Interviewer: The target is the medium/long-chain acyl-CoA thioesterase YigI: MSDFPIDNPFLESLGVRLTQWRDGYAELLMPIDASKLNRQGVLQGGAIATLLDAAAGYAGIFAASGAPARHAFTLSLTTNYLDKGLGESVTAKGFLERAGRSIFFSRGEAWVDGKLLIASAQGTFKYSRTT

The starting nanobody, numbered sequentially, is: QVQLQESGGGLVQPGGSLRLSCAASGSIFSIYLSGWYRQTPGNQRELVATIHVNDDERYADSLKGRFTISRENAENTVYLQMNSLKPEDTAIYYCKYLVFDRSGKLKKYWGQGTQVTVSS

Backbone model:
Amino acid sequence: MSDFPIDNPFLESLGVRLTQWRDGYAELLMPIDASKLNRQGVLQGGAIATLLDAAAGYAGIFAASGAPARHAFTLSLTTNYLDKGLGESVTAKGFLERAGRSIFFSRGEAWVDGKLLIASAQGTFKYSRTT
Amino acid sequence: QVQLQESGGGLVQPGGSLRLSCAASGSIFSIYLSGWYRQTPGNQRELVATIHVNDDERYADSLKGRFTISRENAENTVYLQMNSLKPEDTAIYYCKYLVFDRSGKLKKYWGQGTQVTVSS
Repeated sequence: MSDFPIDNPFLESLGVRLTQWRDGYAELLMPIDASKLNRQGVLQGGAIATLLDAAAGYAGIFAASGAPARHAFTLSLTTNYLDKGLGESVTAKGFLERAGRSIFFSRGEAWVDGKLLIASAQGTFKYSRTT
Repeated sequence: QVQLQESGGGLVQPGGSLRLSCAASGSIFSIYLSGWYRQTPGNQRELVATIHVNDDERYADSLKGRFTISRENAENTVYLQMNSLKPEDTAIYYCKYLVFDRSGKLKKYWGQGTQVTVSS
């Protein structure tokens, strides 16, 4: 099992790994450390949203070997926090729902220790123009 | 270096009660989560209960109402009160501590296990 490259300094600073990536699906893993906890000692909602944003975005930009890399901007992300983030790591799963020519819709799920669903999200993303 | 000492296991009749304890000692910087898992031969360890440093408690759904987790800060000790014990509760019970080191990195420690046997 090998990780995919993340070329994103912010995600790298959080220790995020892209562990699965294929057409319409992405899976990210983030370790929990003290820097990611709020004052109550539970996983900060913003860290969870960051992970969901990344997973949902990656799900829509997979490019087959030999195809040009794609990028996207988040237009909106709506997150429901379903349970407290207490554990060793968070897995975020991103699912492409529908892609148009310029925008795509994805959803995401965040799971603590692979077993407890702690948040879900839906988002709208825009493919960036080639730079 | 953290050492865990479990106690309180043993043989009990169905319907009985036991109280497990797990004391943590050594170089402990910051306790994050502690709890209990159990294991039968040939199976993976399963969650029984966890307790957060803010006293939030979580239980395996099948064990709600029969088991109660608690902790004592002064002695770095976590307890599991097990009531209305059934033969299916027979297992090795392990305590687990998740702690942060001074850099904020998560470290985990397991106890050696204590046998609980509920016999007819």

Designer: Every structure and outcome here is a computed prediction, with no laboratory measurement behind it.

Interviewer: How does S30R/G104K fare?

Designer: It ranks far worse than the starting design, which remains the parent. The binder's Ser30 in CDR1 has no lasting contact, while Gly104 in CDR3 makes a backbone hydrogen bond with the target's Ala34. The variant cannot be placed reliably, so contacts don't explain the drop.

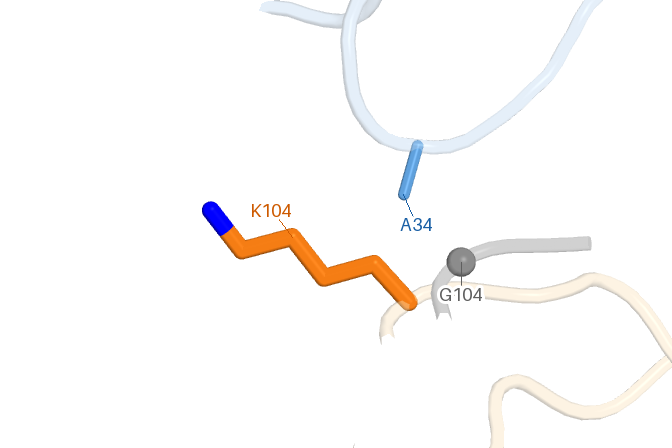
G104K beside the target's Ala34, with the old side chain gray, the new one orange and target residues blue. The close-ups each come from a single predicted structure, whose polar contacts are dashed; the text goes by what most predictions agree on, which may be fewer bonds.

Interviewer: What about N54H/L98R?

Designer: That pair is expected to hurt badly. In the parent, Asn54 in CDR2 hydrogen-bonds to the target's Gln40 backbone, and Leu98 in CDR3 rests against the target's Glu88. Arginine might seem to suit that acid, but no dependable complex emerges.

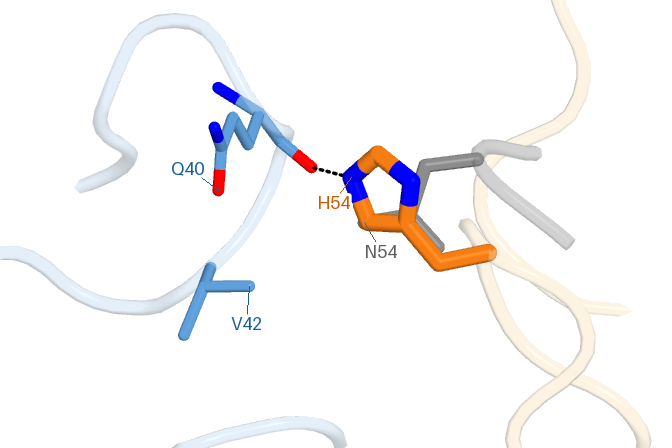
N54H near the target's Gln40 and Val42.

Interviewer: And Y32R/N54S?

Designer: Far worse again, with an uncertain pose. The binder's Tyr32 in CDR1 lies against the target's Leu37 and hydrogen-bonds to its Gly87 backbone. Arginine may suit that leucine poorly, and serine may be too short to reach the target's Gln40.

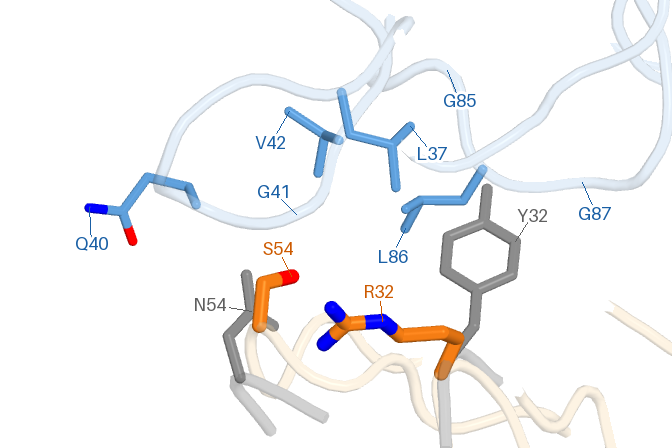
Y32R/N54S laid onto the parent's pose, near the target's Leu37, Gln40 and Gly87.

Interviewer: What does S30R/H52W/V53S/N54T do?

Designer: It ranks better and becomes the parent. In CDR2, His52 touched the target's Gly41 and Leu86; Trp52 covers Leu86 and Gly87 instead. Thr54 sits against the target's Gly41, Arg30 grazes the target, and position 53 stays out of contact. The binder's Asp56 also gains packing on Leu86.

Hydrogen bonds to the target's Gln40 and Gly41 disappear, as does the salt bridge from the binder's Arg58 to the target's Asp83. Better nonpolar coverage of Leu86 may outweigh those losses, though no single substitution can take the credit.

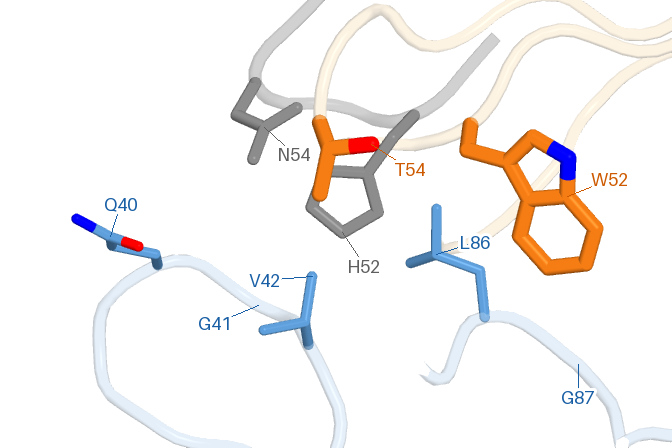
H52W and N54T near the target's Gly41, Leu86 and Gly87.

Interviewer: How about T54Y/D56Q/F100V/G104W?

Designer: This variant ranks much worse and has no trustworthy pose. Glutamine removes the charge that pairs the binder's Asp56 with the target's Lys84. Valine shrinks CDR3's Phe100, which covers the target's Asp33, Ala34 and Leu37. The large rings at 54 and 104 might also crowd the interface.

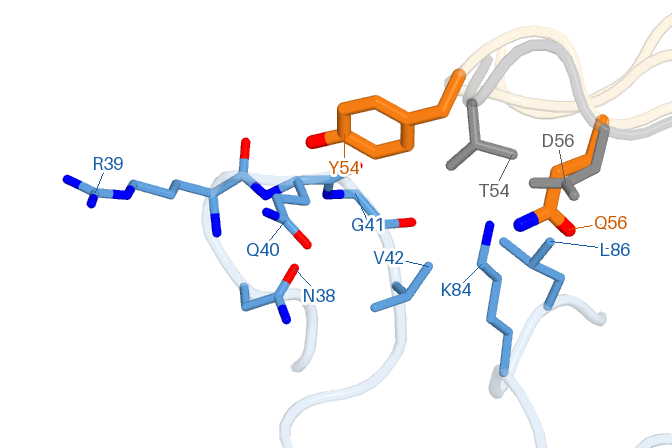
T54Y and D56Q laid onto the parent's pose, near the target's Gly41, Lys84 and Leu86.

Interviewer: What comes of T54A/K96R/G104T/K108S?

Designer: It is expected to hurt considerably. The parent's Lys96 and Lys108 in CDR3 each form a salt bridge with the target's Glu88. Arg96 keeps its bridge, but Ser108 loses contact. Ala54 only brushes the target, while Thr104 keeps the backbone bond to the target's Ala34 and adds packing. The lost charge pair and looser fit at 54 are plausible causes.

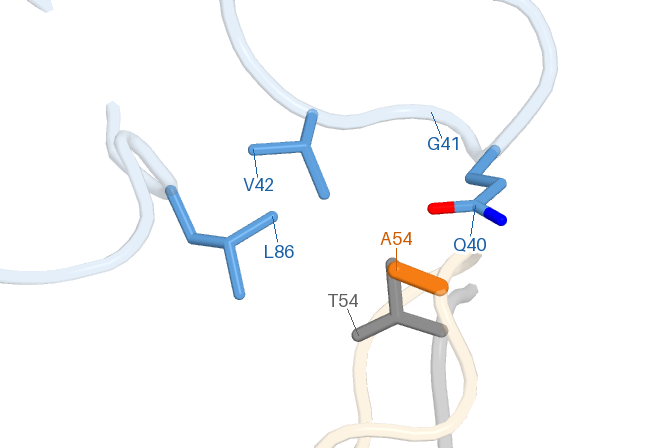
T54A near the target's Gln40, Gly41, Val42 and Leu86.

Interviewer: And Y32F/T54Y?

Designer: The ranking is far worse, and the placement unreliable. Phenylalanine lacks the hydroxyl that presumably bonds the binder's Tyr32 to the target's Gly87, while tyrosine adds bulk beside the target's Gly41. Either could be responsible.

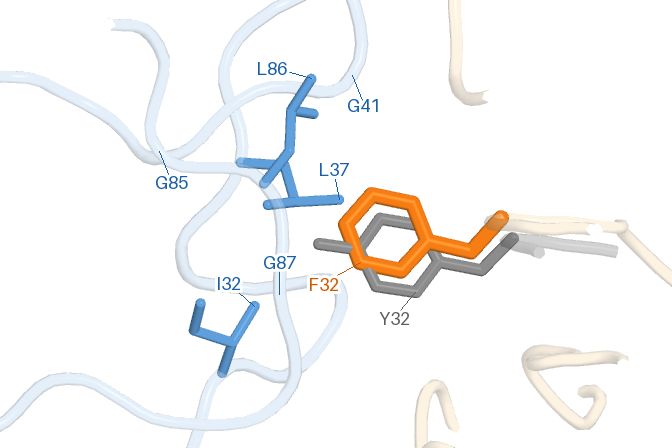
Y32F near the target's Leu37 and Gly87.

Interviewer: Where does L33M/G104K land?

Designer: It ranks better and is carried forward. The binder's position 33 in CDR1 has no persistent contact before or after. Lys104 retains the backbone bond to the target's Ala34 and adds packing against Ala34 and Ser35, in a helix. That may help, but G104K also appeared in a far worse variant, so any benefit seems to depend on the surrounding sequence.

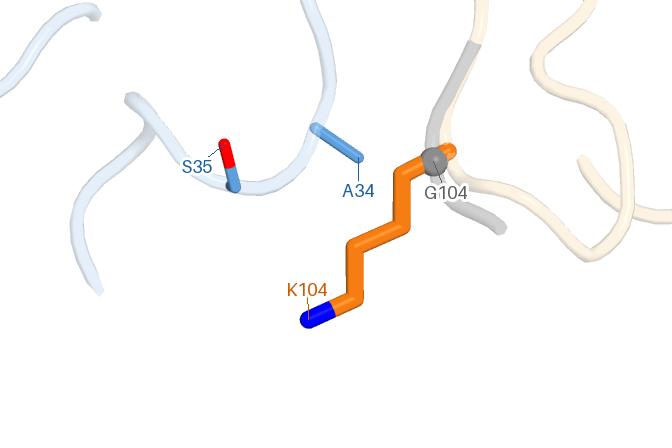
G104K beside the target's Ala34 and Ser35.

Interviewer: What happens with W52L/K96H?

Designer: The pair is expected to hurt greatly, leaving no convincing pose. Leucine offers less surface than the binder's Trp52 for covering the target's Leu86 and Gly87. Histidine, usually neutral, is probably a poor replacement for Lys96 opposite the target's Glu88.

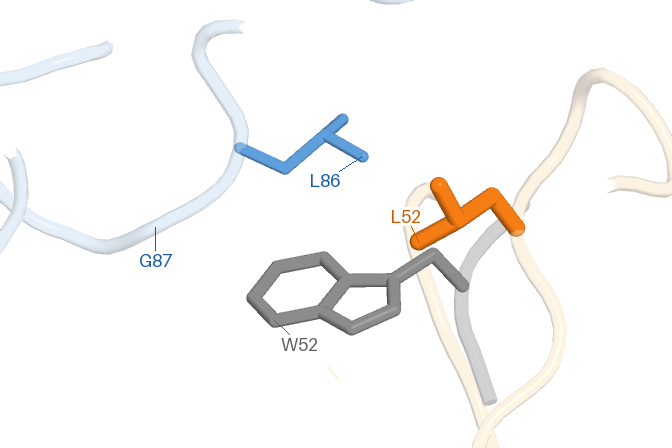
W52L near the target's Leu86 and Gly87.

Interviewer: And R30K/W52F/D56L/K96T?

Designer: It too ranks far worse, without a settled pose. The binder's Arg30 makes only glancing contact, so the other changes look likelier causes. They shrink the ring over the target's Leu86 and remove charges facing its Lys84 and Glu88.

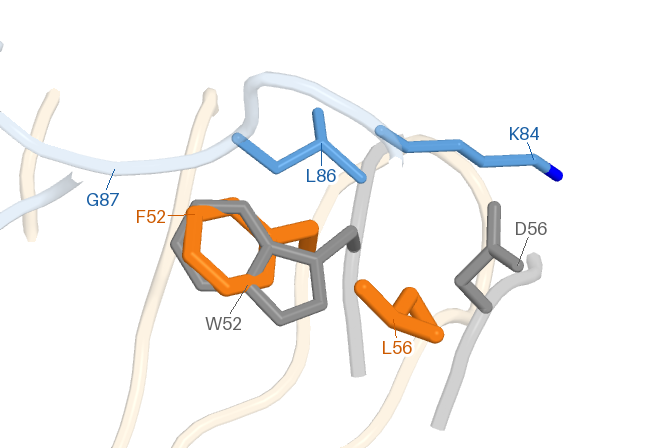
W52F and D56L near the target's Lys84, Leu86 and Gly87.

Interviewer: How does Y32W/D56S/K104A/K108T compare?

Designer: It ranks worse than the parent. Trp32 spreads across the target's Ile32, Leu37, Leu86 and Gly87, and its hydrogen bond moves from Gly87 to Gly41. However, Ser56 and Thr108 make hydrogen bonds in place of salt bridges to the target's Lys84 and Glu88, and Ala104 no longer reaches the target's Ser35. The extra packing apparently cannot compensate.

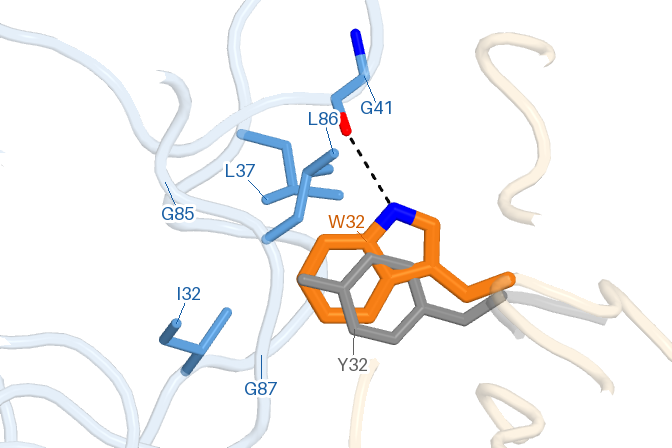
Y32W near the target's Ile32, Leu37, Gly41, Leu86 and Gly87.

Interviewer: What about I31L/K107V?

Designer: It is expected to help, and becomes the parent. Neither the binder's position 31 in CDR1 nor 107 in CDR3 holds a contact before or after, yet Arg58 regains its salt bridge to the target's Asp83. A subtle shift in the loops is possible, but the contacts don't reveal how it arises.

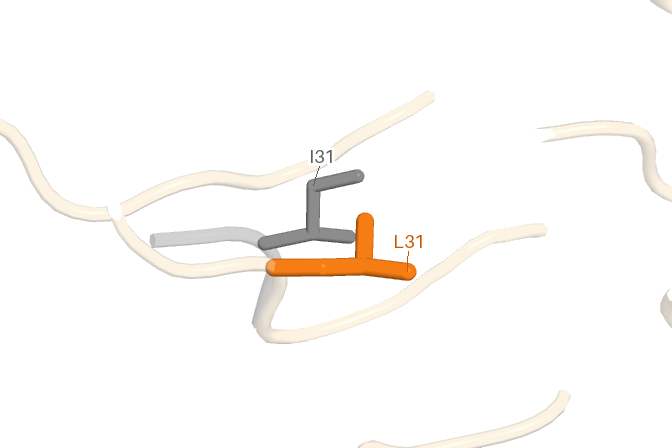
I31L, with no target residue close enough to draw.

Interviewer: And W52Q/D56Y/K96R/L98V?

Designer: That variant ranks much worse, and its position on the target is unclear. It replaces the binder's ring over the target's Leu86 with a polar chain and removes the acid facing Lys84. It also alters Lys96 and Leu98, both against the target's Glu88, so the causes cannot be separated.

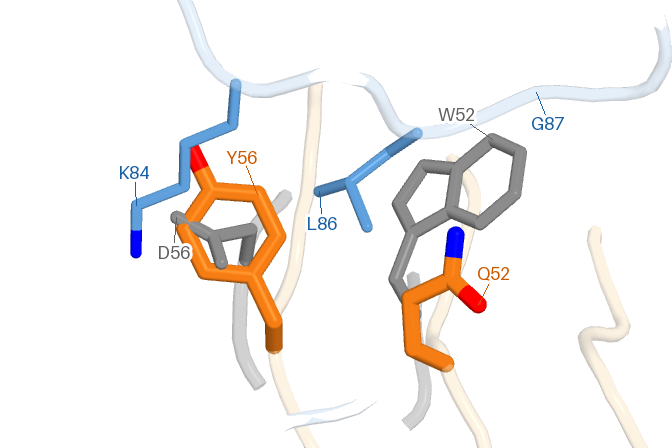
D56Y and W52Q near the target's Lys84, Leu86 and Gly87.

Interviewer: What does W52F/D56E/R58Y/F100Y give?

Designer: A far worse ranking and no reliable complex. The changes at 52, 56 and 100 are conservative, though all touch the target. Tyrosine at 58 is more drastic: the parent's Arg58 in CDR2 pairs with the target's Asp83 and hydrogen-bonds to its Lys84 and Leu86 backbones, a network tyrosine is unlikely to reproduce.

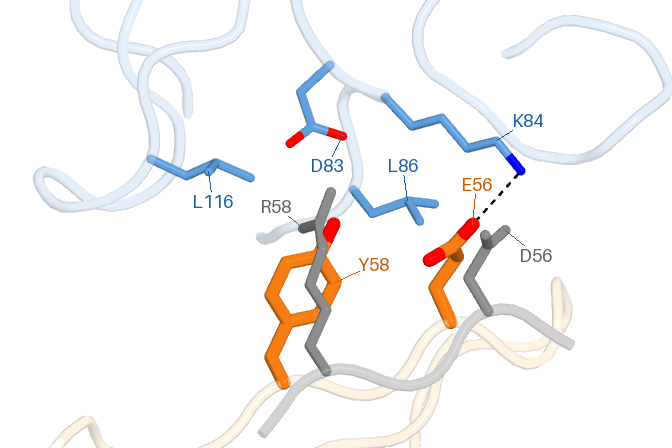
R58Y and D56E near the target's Asp83, Lys84 and Leu86.

Interviewer: How about R58N/L106F?

Designer: It is expected to hurt substantially. The shorter, neutral Asn58 loses all of the arginine's contacts. In CDR3, Phe106 keeps the leucine's packing on the target's Glu88 and adds Ile32, while the binder's Tyr32 picks up the target's Leu37. The drop despite these gains suggests that Arg58 matters.

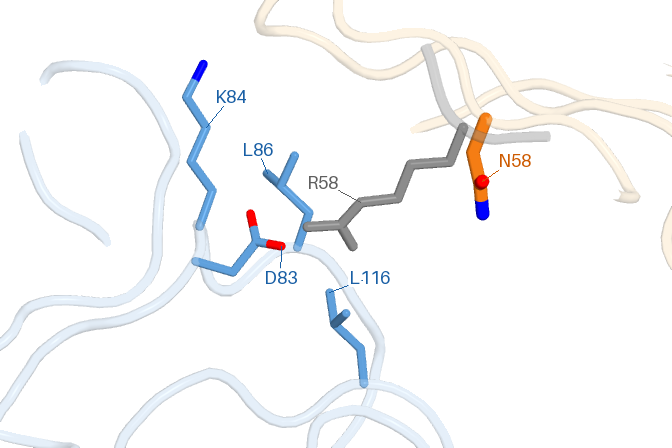
R58N near the target's Asp83, Lys84 and Leu86.

Interviewer: And D56P/L106I?

Designer: This ranks far worse. Ile106 still lies against the target's Glu88, but Pro56 loses contact. The binder's Asp55 takes over the salt bridge to the target's Lys84, and Thr54 meets the target's Gln40. Meanwhile Arg58 loses its backbone bonds and packing, so proline may be distorting CDR2.

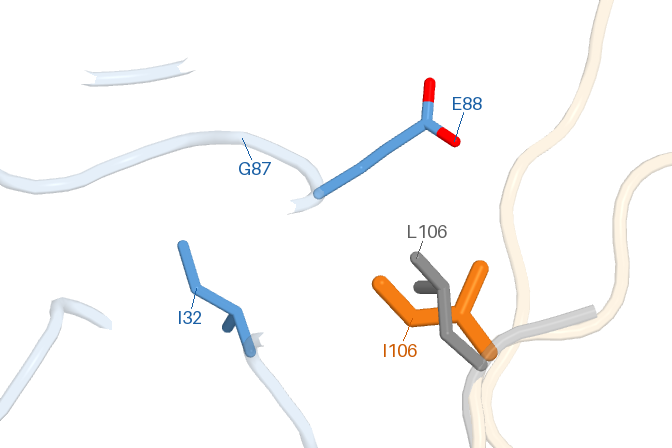
L106I near the target's Ile32, Gly87 and Glu88.

Interviewer: What happens with R30F/T54H/D56Y/F100Y?

Designer: It ranks much worse despite new contacts. The binder's Phe30 and Tyr32 meet the target's Leu37. His54 hydrogen-bonds to the target's Arg39 and Gln40 backbones, and Tyr100 to its Ile32 backbone. Tyr56 packs against the target's Val42, Lys84 and Leu86 but forms no salt bridge, and Arg58 loses its bond to Leu86. Those losses may outweigh the additions.

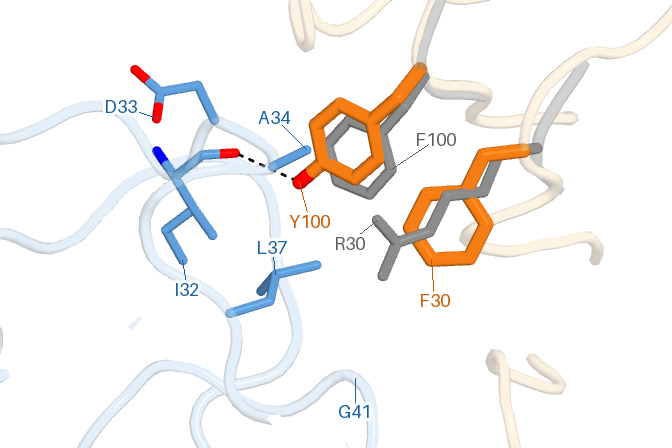
F100Y and R30F near the target's Ile32, Asp33, Ala34 and Leu37.

Interviewer: Which design is best overall?

Designer: The one carrying S30R/I31L/L33M/H52W/V53S/N54T/G104K/K107V. It ranks far better than the start, with a confidently predicted interface.

Its sequence is: QVQLQESGGGLVQPGGSLRLSCAASGSIFRLYMSGWYRQTPGNQRELVATIWSTDDERYADSLKGRFTISRENAENTVYLQMNSLKPEDTAIYYCKYLVFDRSKKLVKYWGQGTQVTVSS

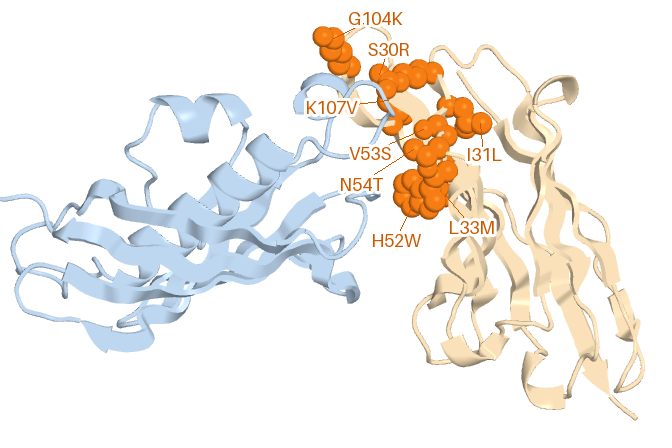
The final complex, with the target pale blue, the binder pale orange and side chains that differ from the start as orange spheres.

Interviewer: So what does this target want from a binder?

Designer: The predictions favor matched charges around a nonpolar patch. The binder's Asp56 pairs with the target's Lys84, Arg58 with its Asp83 and nearby backbone, and Lys96 and Lys108 with its Glu88, against which Leu98 and Leu106 also pack.

A broad ring, the binder's Trp52, covers the target's Leu86 and Gly87, and Tyr32 hydrogen-bonds to Gly87. Phe100 covers the target's Asp33, Ala34 and Leu37, while Lys104 adds a backbone bond and packing at the helix.

The predictions disfavor removing those charges, shrinking Trp52, or placing a ring at 54 or proline at 56. Extra packing does not make up for lost salt bridges in these variants. Because every variant combines substitutions, each single-position preference remains an inference.